A tyrosine with two phenylalanines nearby, all on exposed β-strands, marked the site where a nanobody was modelled against a cold-shock protein from the Bacillus cereus group. All structures and binding effects described here were computed, and none were measured.

Target sequence: MKGRVTKYFDEKGYGFVKDERGSNRFFHISKVISMEEITQGSFVEFTPEENEKGLTCVGITVLTKNKPKFIALGEERIKLSNIKNYGIDHEIIEEVISEETIYLSTGGKAVRRVGGVLLGIAQAADHGLAGFFDGISKVNMGNSYTKQHLEDVKYPILYVTTYQENNFRFHQKYVDFDVQKKFDELDKLFCY

Starting nanobody: EVQLVESGGGLVQPGGSLRLSCTTSTSSDFIVYNGWYRQAPGKQRELVASINFYGDTKYADSMKGRFTISRDNARNTVFLEMNNLTTEDTAVYYCNADVASGSWDPYSYWGQGTQVTVSS

Predicted complex (target, then binder):
């Protein structure tokens, strides 16, 4: 069974593991059989036990990650040992999030199109709109203009620089992978 | 509520012996650690001996061979047998118990302390 150390009291030699099923388990350092140091946040594999007092762990092995030699970032395969710097940045881009097509009829009537549906202003509450529109079936579709709805969108950008002076930038708008998730993965590999 | 009741301290001559006891007043909770600590005047509190969940013992280097920790799990009582005492063993001795409830979140409880004085 696998889990993660959630608490470790190193002076007293005991702690707790959250197992892969979400249950809390007690452990004591004497049941760790691997040579690696166990700490809060350690990933572990163990034999689950239950006694009269609750759920426990025995035969505990600290899972040392064999770091992969490469990380995949879209089409790129970047060797971890070649990475000089990495980080996450952001760019704000004003994007068109929706469009409306406004049709003008003969006589200056306005017809609104939302999501491909023509909307008539049968009850003009605006000053002077009464009488401009006598139903959707009478709208002249010869003249139109487009109204764009704009919103600022914040995109994450993963940057990676190598000792070979290659600079990689992965902008969320232009890639098919989760840029933030890939940064978090990369950051984990360099925090050990 | 968890309470720790200590006994067995007092005045003893050099070379003498004392047995400290500490009873933890809970039957519904899970004792995951017991320890004896001491604090001499002007010094920091230090571990004397501990006993883990599985019954394995640990001693501070200066106490090896003179002090013995033991536990009666049925009575929730931990003992410290102290032999061949010297004036350097004069301190307030504190019992400690780490108690976990059904969620396995431990809380650390301390006794009020018992004075041990070694004096000729």

Residues were numbered sequentially along each chain, not by an antibody scheme. The target's aromatic patch consisted of Y14, F16 and F26, with K7, K12, H28 and K53 around it. Every substitution was made in the nanobody and compared with the reference, the best design up to that point.

Round 1 tested Y33F/W104S. Y33, in CDR1, lay against the target's K12 and Y14, while W104, in CDR3, covered the target's F16, N24, F26, G54 and L55. The pair ranked lower and was dropped. The variant could not be placed on the target with confidence, and the round did not separate the loss of a hydroxyl from that of a large ring.

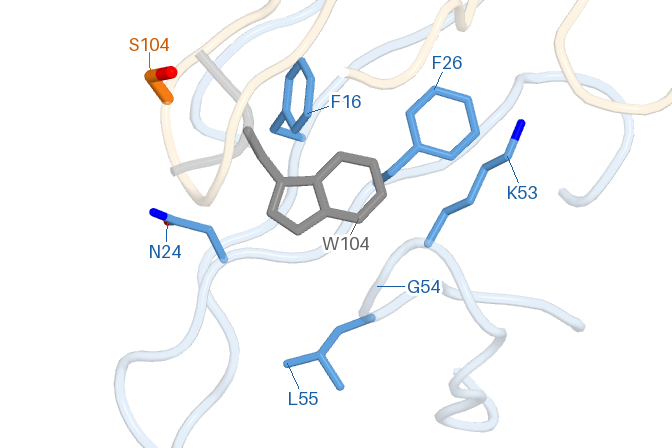
W104S overlaid on the reference pose near target F16, N24 and F26, with the old side chain gray, the new one orange and target residues blue. In every panel, a dashed line is a polar contact in that particular model; only those that persist from model to model count as bonds in the text.

Round 2 introduced S108K in CDR3, where the serine had hydrogen-bonded to the target's K12. The substitution was predicted to weaken binding. No reliable pose emerged, but replacing a hydrogen-bond partner of K12 with another positive charge was a plausible cause.

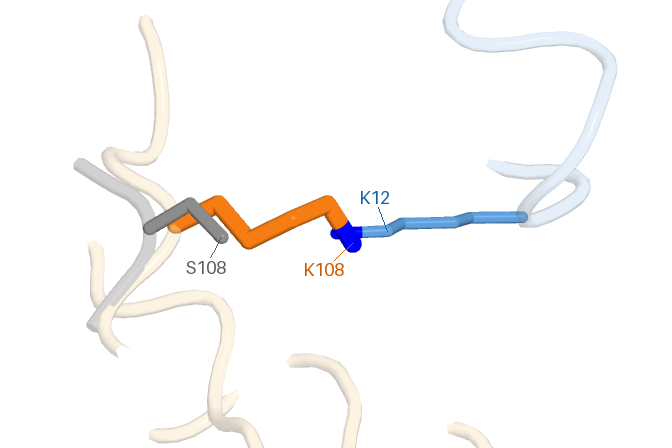
S108K overlaid on the reference pose, with target K12.

In round 3, Y33F was made alone, at the ring resting on the target's K12 and Y14. Its rank was essentially unchanged, so the reference stayed. Phenylalanine kept both contacts, suggesting that the hydroxyl was dispensable and that the decline in round 1 came from W104S or the combination.

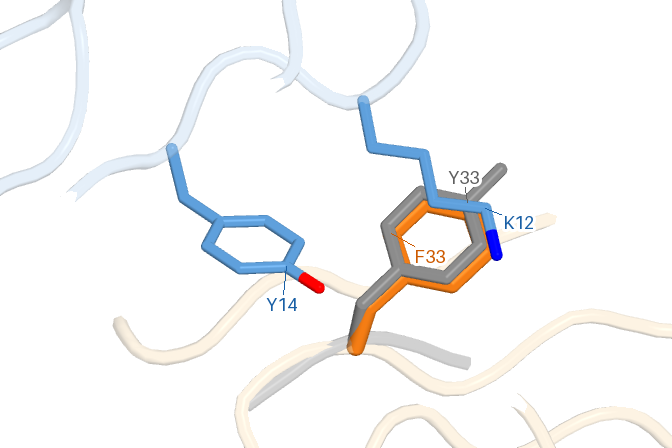
Y33F beside target K12 and Y14.

N52V followed in round 4, replacing a CDR2 asparagine that packed against the target's H28 and hydrogen-bonded to it. Predicted binding was about the same, and valine was not adopted. It lost the hydrogen bond but contacted both H28 and the target's F26. The nanobody's Y54 traded H28 for F26, its V32 lost F26, and its D56 gained packing on H28 and a hydrogen bond to the target's S30. These gains and losses apparently cancelled.

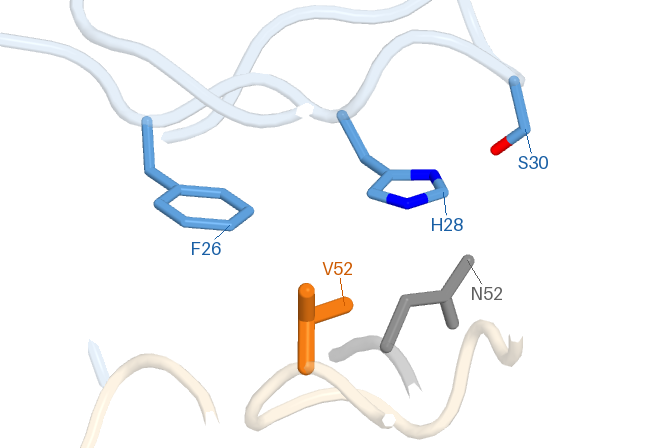
N52V with target F26, H28 and S30.

Round 5 combined S103G/P106A in CDR3. S103 only grazed the target's N24, whereas P106 sat on the target's F9, Y14 and F16. This variant ranked far higher and became the reference. A106 kept all three aromatic contacts, G103 lightly brushed the target's F16, N24 and R25, and the nanobody's D105 added packing against its salt-bridge partner, the target's K7. Both substitutions allow more backbone freedom, which may have let the loop settle better, though neither could be credited individually.

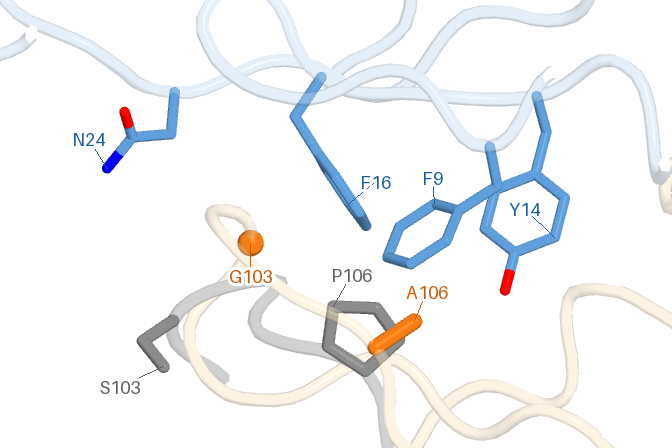
S103G/P106A with target F9, Y14, F16 and N24.

Round 6 tried V99L, at a CDR3 position with no persistent target contact. The ranking hardly moved, and valine stayed. Leucine made no lasting contact either, so its extra carbon presumably had nothing to bury against.

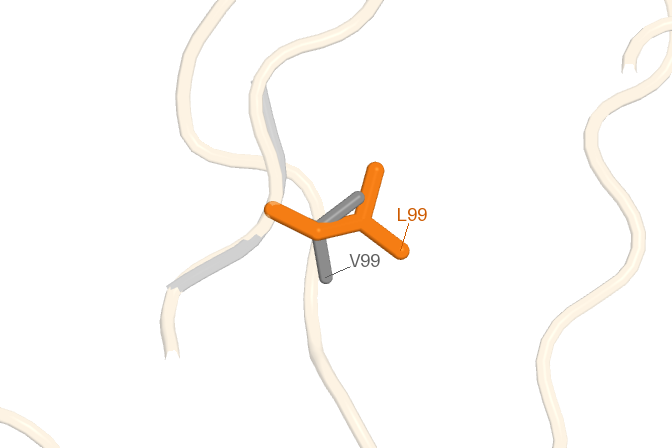
V99L, with no target residue close enough to be drawn.

Round 7 paired V32A/Y33F in CDR1. V32 touched the target's Y14 and F26, and Y33 touched its K12 and Y14. The pair was predicted to bind about as well as the reference and was not kept. A32 retained only Y14 and F33 only K12, so the missing contacts seemed to contribute little.

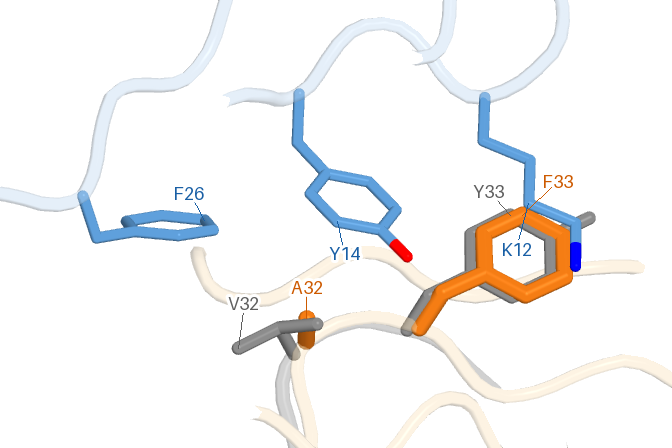
V32A/Y33F next to target K12, Y14 and F26.

F30Y/I31T, also in CDR1, made up round 8. F30 leaned on the target's K53, and I31 had no regular partner on the target. The substitutions were predicted to destabilize the complex and were discarded. Y30 still packed on K53 and T31 just reached it, so the contacts did not explain the decline.

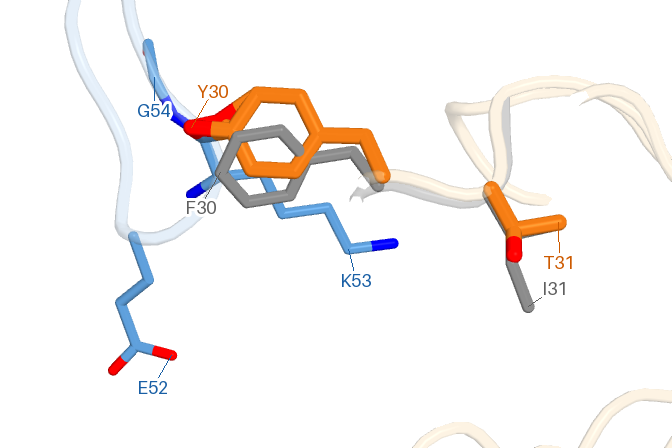
F30Y/I31T near target E52, K53 and G54.

Round 9 tested F30S/F53G. The nanobody's F30 rested on the target's K53, and its F53, in CDR2, lay against the target's F26, K53 and T56. Predicted binding was far worse, and both phenylalanines were retained. The variant had no dependable pose. Removing both rings probably stripped away much of the nonpolar surface facing the hydrocarbon stem of the target's K53, although their separate shares were unknown.

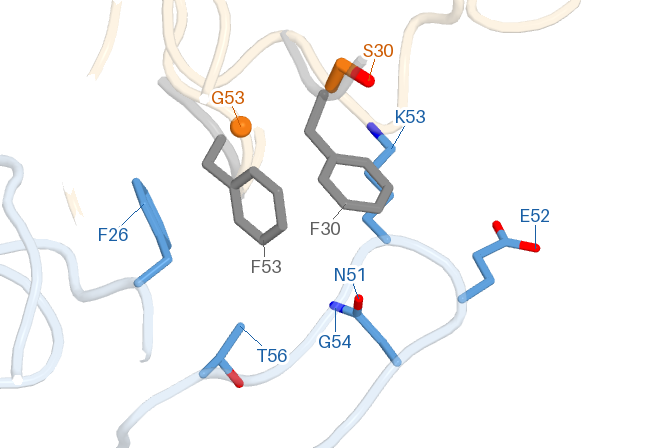
F30S/F53G overlaid on the reference pose, with target F26, K53 and T56.

Round 10 made W104G in CDR3. In the reference carrying S103G/P106A, the tryptophan packed only on the target's N24. The substitution was predicted to strengthen binding and was carried forward. G104 made only glancing contacts with the target's T6, K7, F16 and N24, so the benefit more likely came from loop shape than from new packing. This differed from W104S in round 1, but that variant had another residue at this position, included Y33F, and was made when the tryptophan still covered a broad patch.

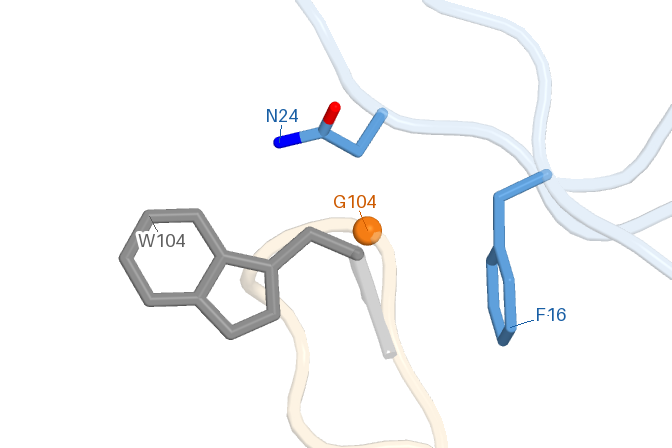
W104G beside target F16 and N24.

Round 11 repeated V32A/Y33F on the new reference, where V32 again touched the target's Y14 and F26, and Y33 its K12 and Y14. The two designs ranked about level, and the reference stood. This time all those contacts survived, consistent with tolerance for conservative trimming here.

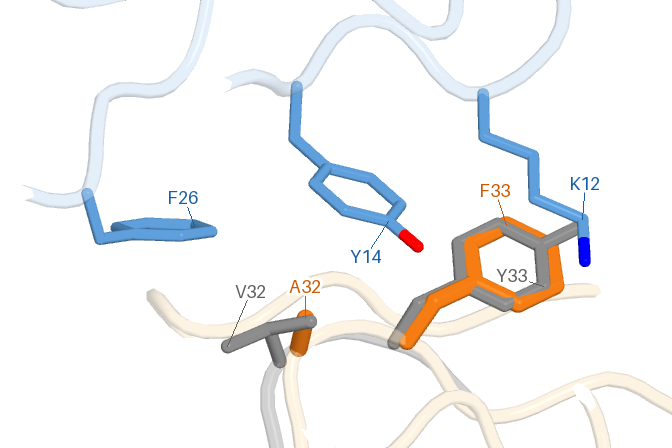
V32A/Y33F with target K12, Y14 and F26.

In round 12, Y33R/F53L replaced two nanobody rings, one on the target's K12 and Y14 and the other on its F26, K53 and T56. The variant ranked far lower and was set aside. Its placement was too uncertain to assign contacts. Arginine may have been repelled by the target's K12, and leucine may have covered less surface than phenylalanine, but either or both could have been responsible.

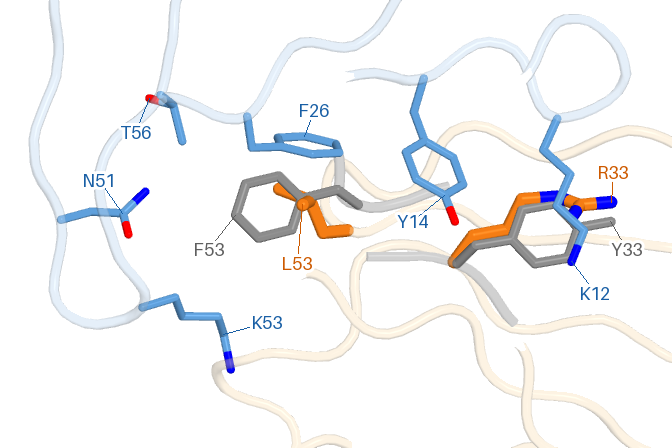
Y33R/F53L overlaid on the reference pose, with target K12, Y14, F26 and K53.

Round 13 isolated V32A, shortening the CDR1 side chain that met the target's Y14 and F26. There was no appreciable predicted effect, and valine remained. Alanine still reached both rings, so a methyl group appeared sufficient.

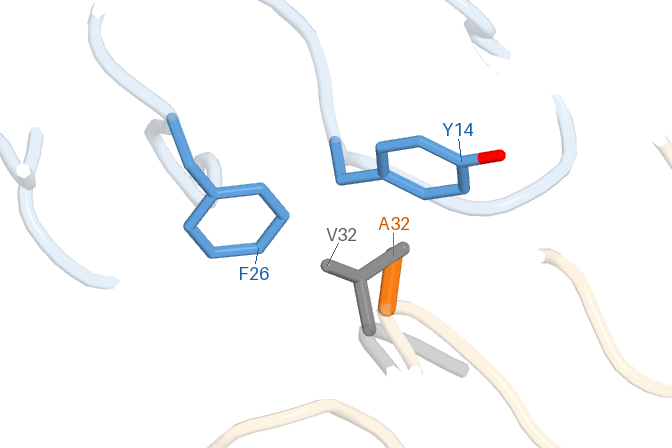
V32A against target Y14 and F26.

Round 14 tested F30S alone. By then this CDR1 phenylalanine contacted the target's F26, K53 and G54. The substitution was predicted to weaken binding greatly and was not kept. Serine held no steady contact, and the nanobody shifted on the target. The ring therefore seemed to anchor the pose in a way that a small polar side chain could not.

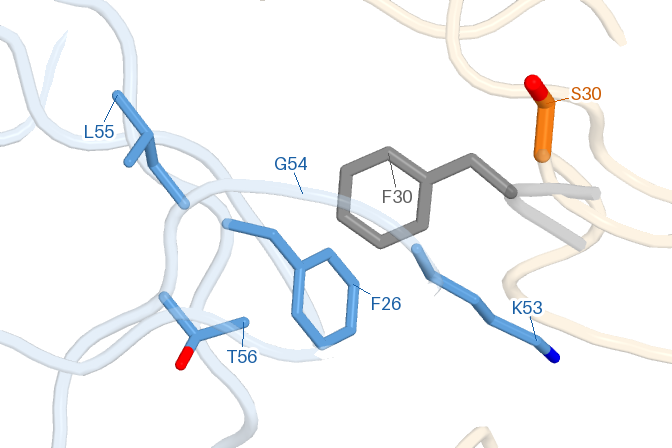
F30S near target F26, K53 and G54.

D98S/G103R, both in CDR3, came in round 15. D98 packed against the target's K12 and Y14, forming a salt bridge with the first and a hydrogen bond with the second, while G103 barely reached the target's N24. The pair was predicted to destabilize the complex severely and was dropped. No trustworthy pose was found. Losing the charge that complemented K12 was a likely cause, but a bulky cation in the glycine-rich loop could also have contributed.

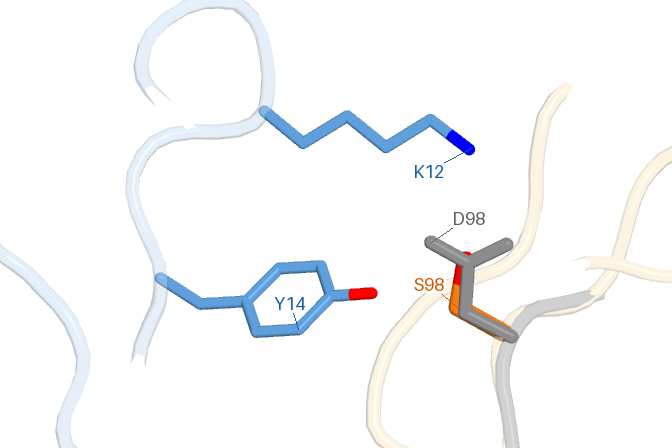
D98S overlaid on the reference pose, with target K12 and Y14.

Round 16 introduced G104Y, where the CDR3 glycine skimmed the target's T6, K7, F16 and N24. It ranked lower, so glycine stayed. Tyrosine packed only on N24, as tryptophan had just before its removal, and the nanobody's F30 lost contact with the target's G54. A ring here apparently gained little while disturbing the fit elsewhere.

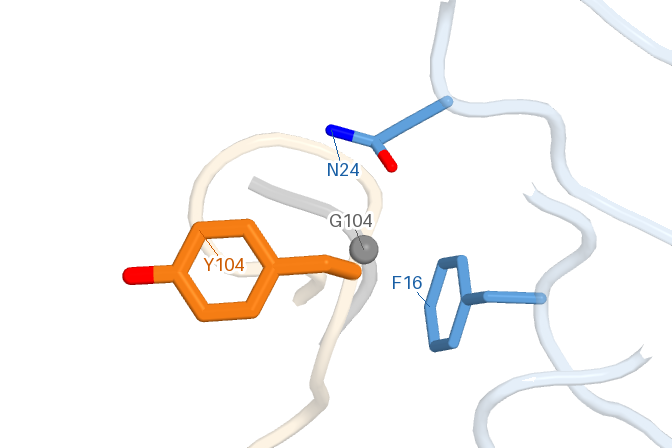
G104Y beside target F16 and N24.

Round 17 combined V32K/N96Q. V32, in CDR1, touched the target's Y14 and F26, and N96, in CDR3, hydrogen-bonded to the target's K12. The variant was predicted to bind far worse and was discarded. The new lysine kept both aromatic contacts and hydrogen-bonded to the backbone of the target's K53, but Q96 only grazed K12. The pose moved, and the nanobody's F30 lost the target's F26, K53 and G54. The new bond seemingly could not offset these losses, though which substitution caused the shift was unresolved.

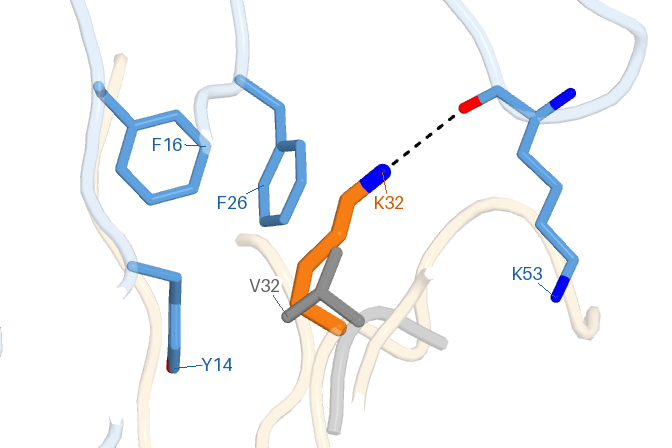
V32K with target Y14, F16, F26 and K53.

Round 18 tried G102A/G104A in CDR3. G102 lightly touched the target's N24, and G104 brushed its T6, K7, F16 and N24. Predicted binding weakened, and both glycines were kept. A102 still only grazed N24, A104 packed on it, and the nanobody's F30 again lost the target's G54. The resemblance to G104Y suggested that this loop had little tolerance for added side chains at 104, although G102A was never tested alone.

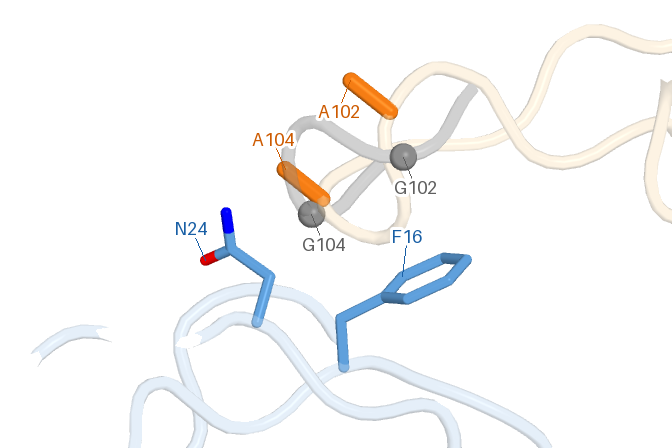
G102A/G104A near target F16 and N24.

The best design overall was the one from round 10, carrying S103G/W104G/P106A. It ranked far higher than the starting nanobody, and its predicted interface was moderately confident.

Final nanobody: EVQLVESGGGLVQPGGSLRLSCTTSTSSDFIVYNGWYRQAPGKQRELVASINFYGDTKYADSMKGRFTISRDNARNTVFLEMNNLTTEDTAVYYCNADVASGGGDAYSYWGQGTQVTVSS

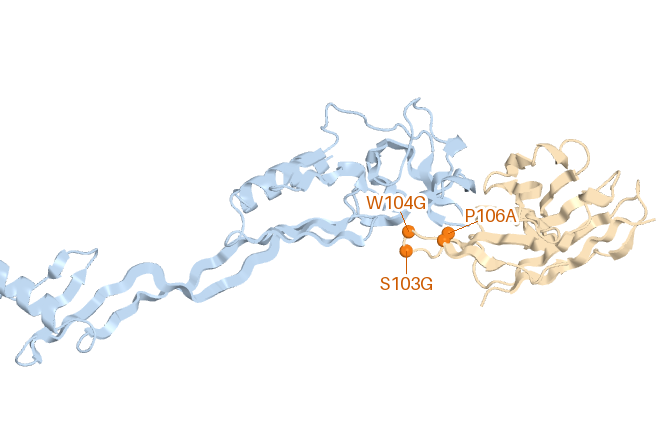
The final complex, with the target pale blue, the nanobody pale orange and side chains that differ from the start shown as orange spheres.

Overall, the predictions favored nonpolar cover for the target's aromatic patch and charged or polar partners for its lysines. The nanobody's F30, against the target's F26, K53 and G54, had the clearest support, while F53 was changed only in pairs, both unfavorable. Valine or alanine at nanobody position 32 and tyrosine or phenylalanine at 33 suited the area around the target's Y14, and position 52 accepted asparagine or valine beside the target's H28. The best design met the target's K12 with D98 and N96 and its K7 with D105. Its CDR3 had glycines at 102 to 104, with A100 and A106 lying on the target's aromatic rings. The predictions argued against a small polar residue at nanobody position 30, bulk at 104 in the glycine-rich loop, and a positive charge near the target's K12.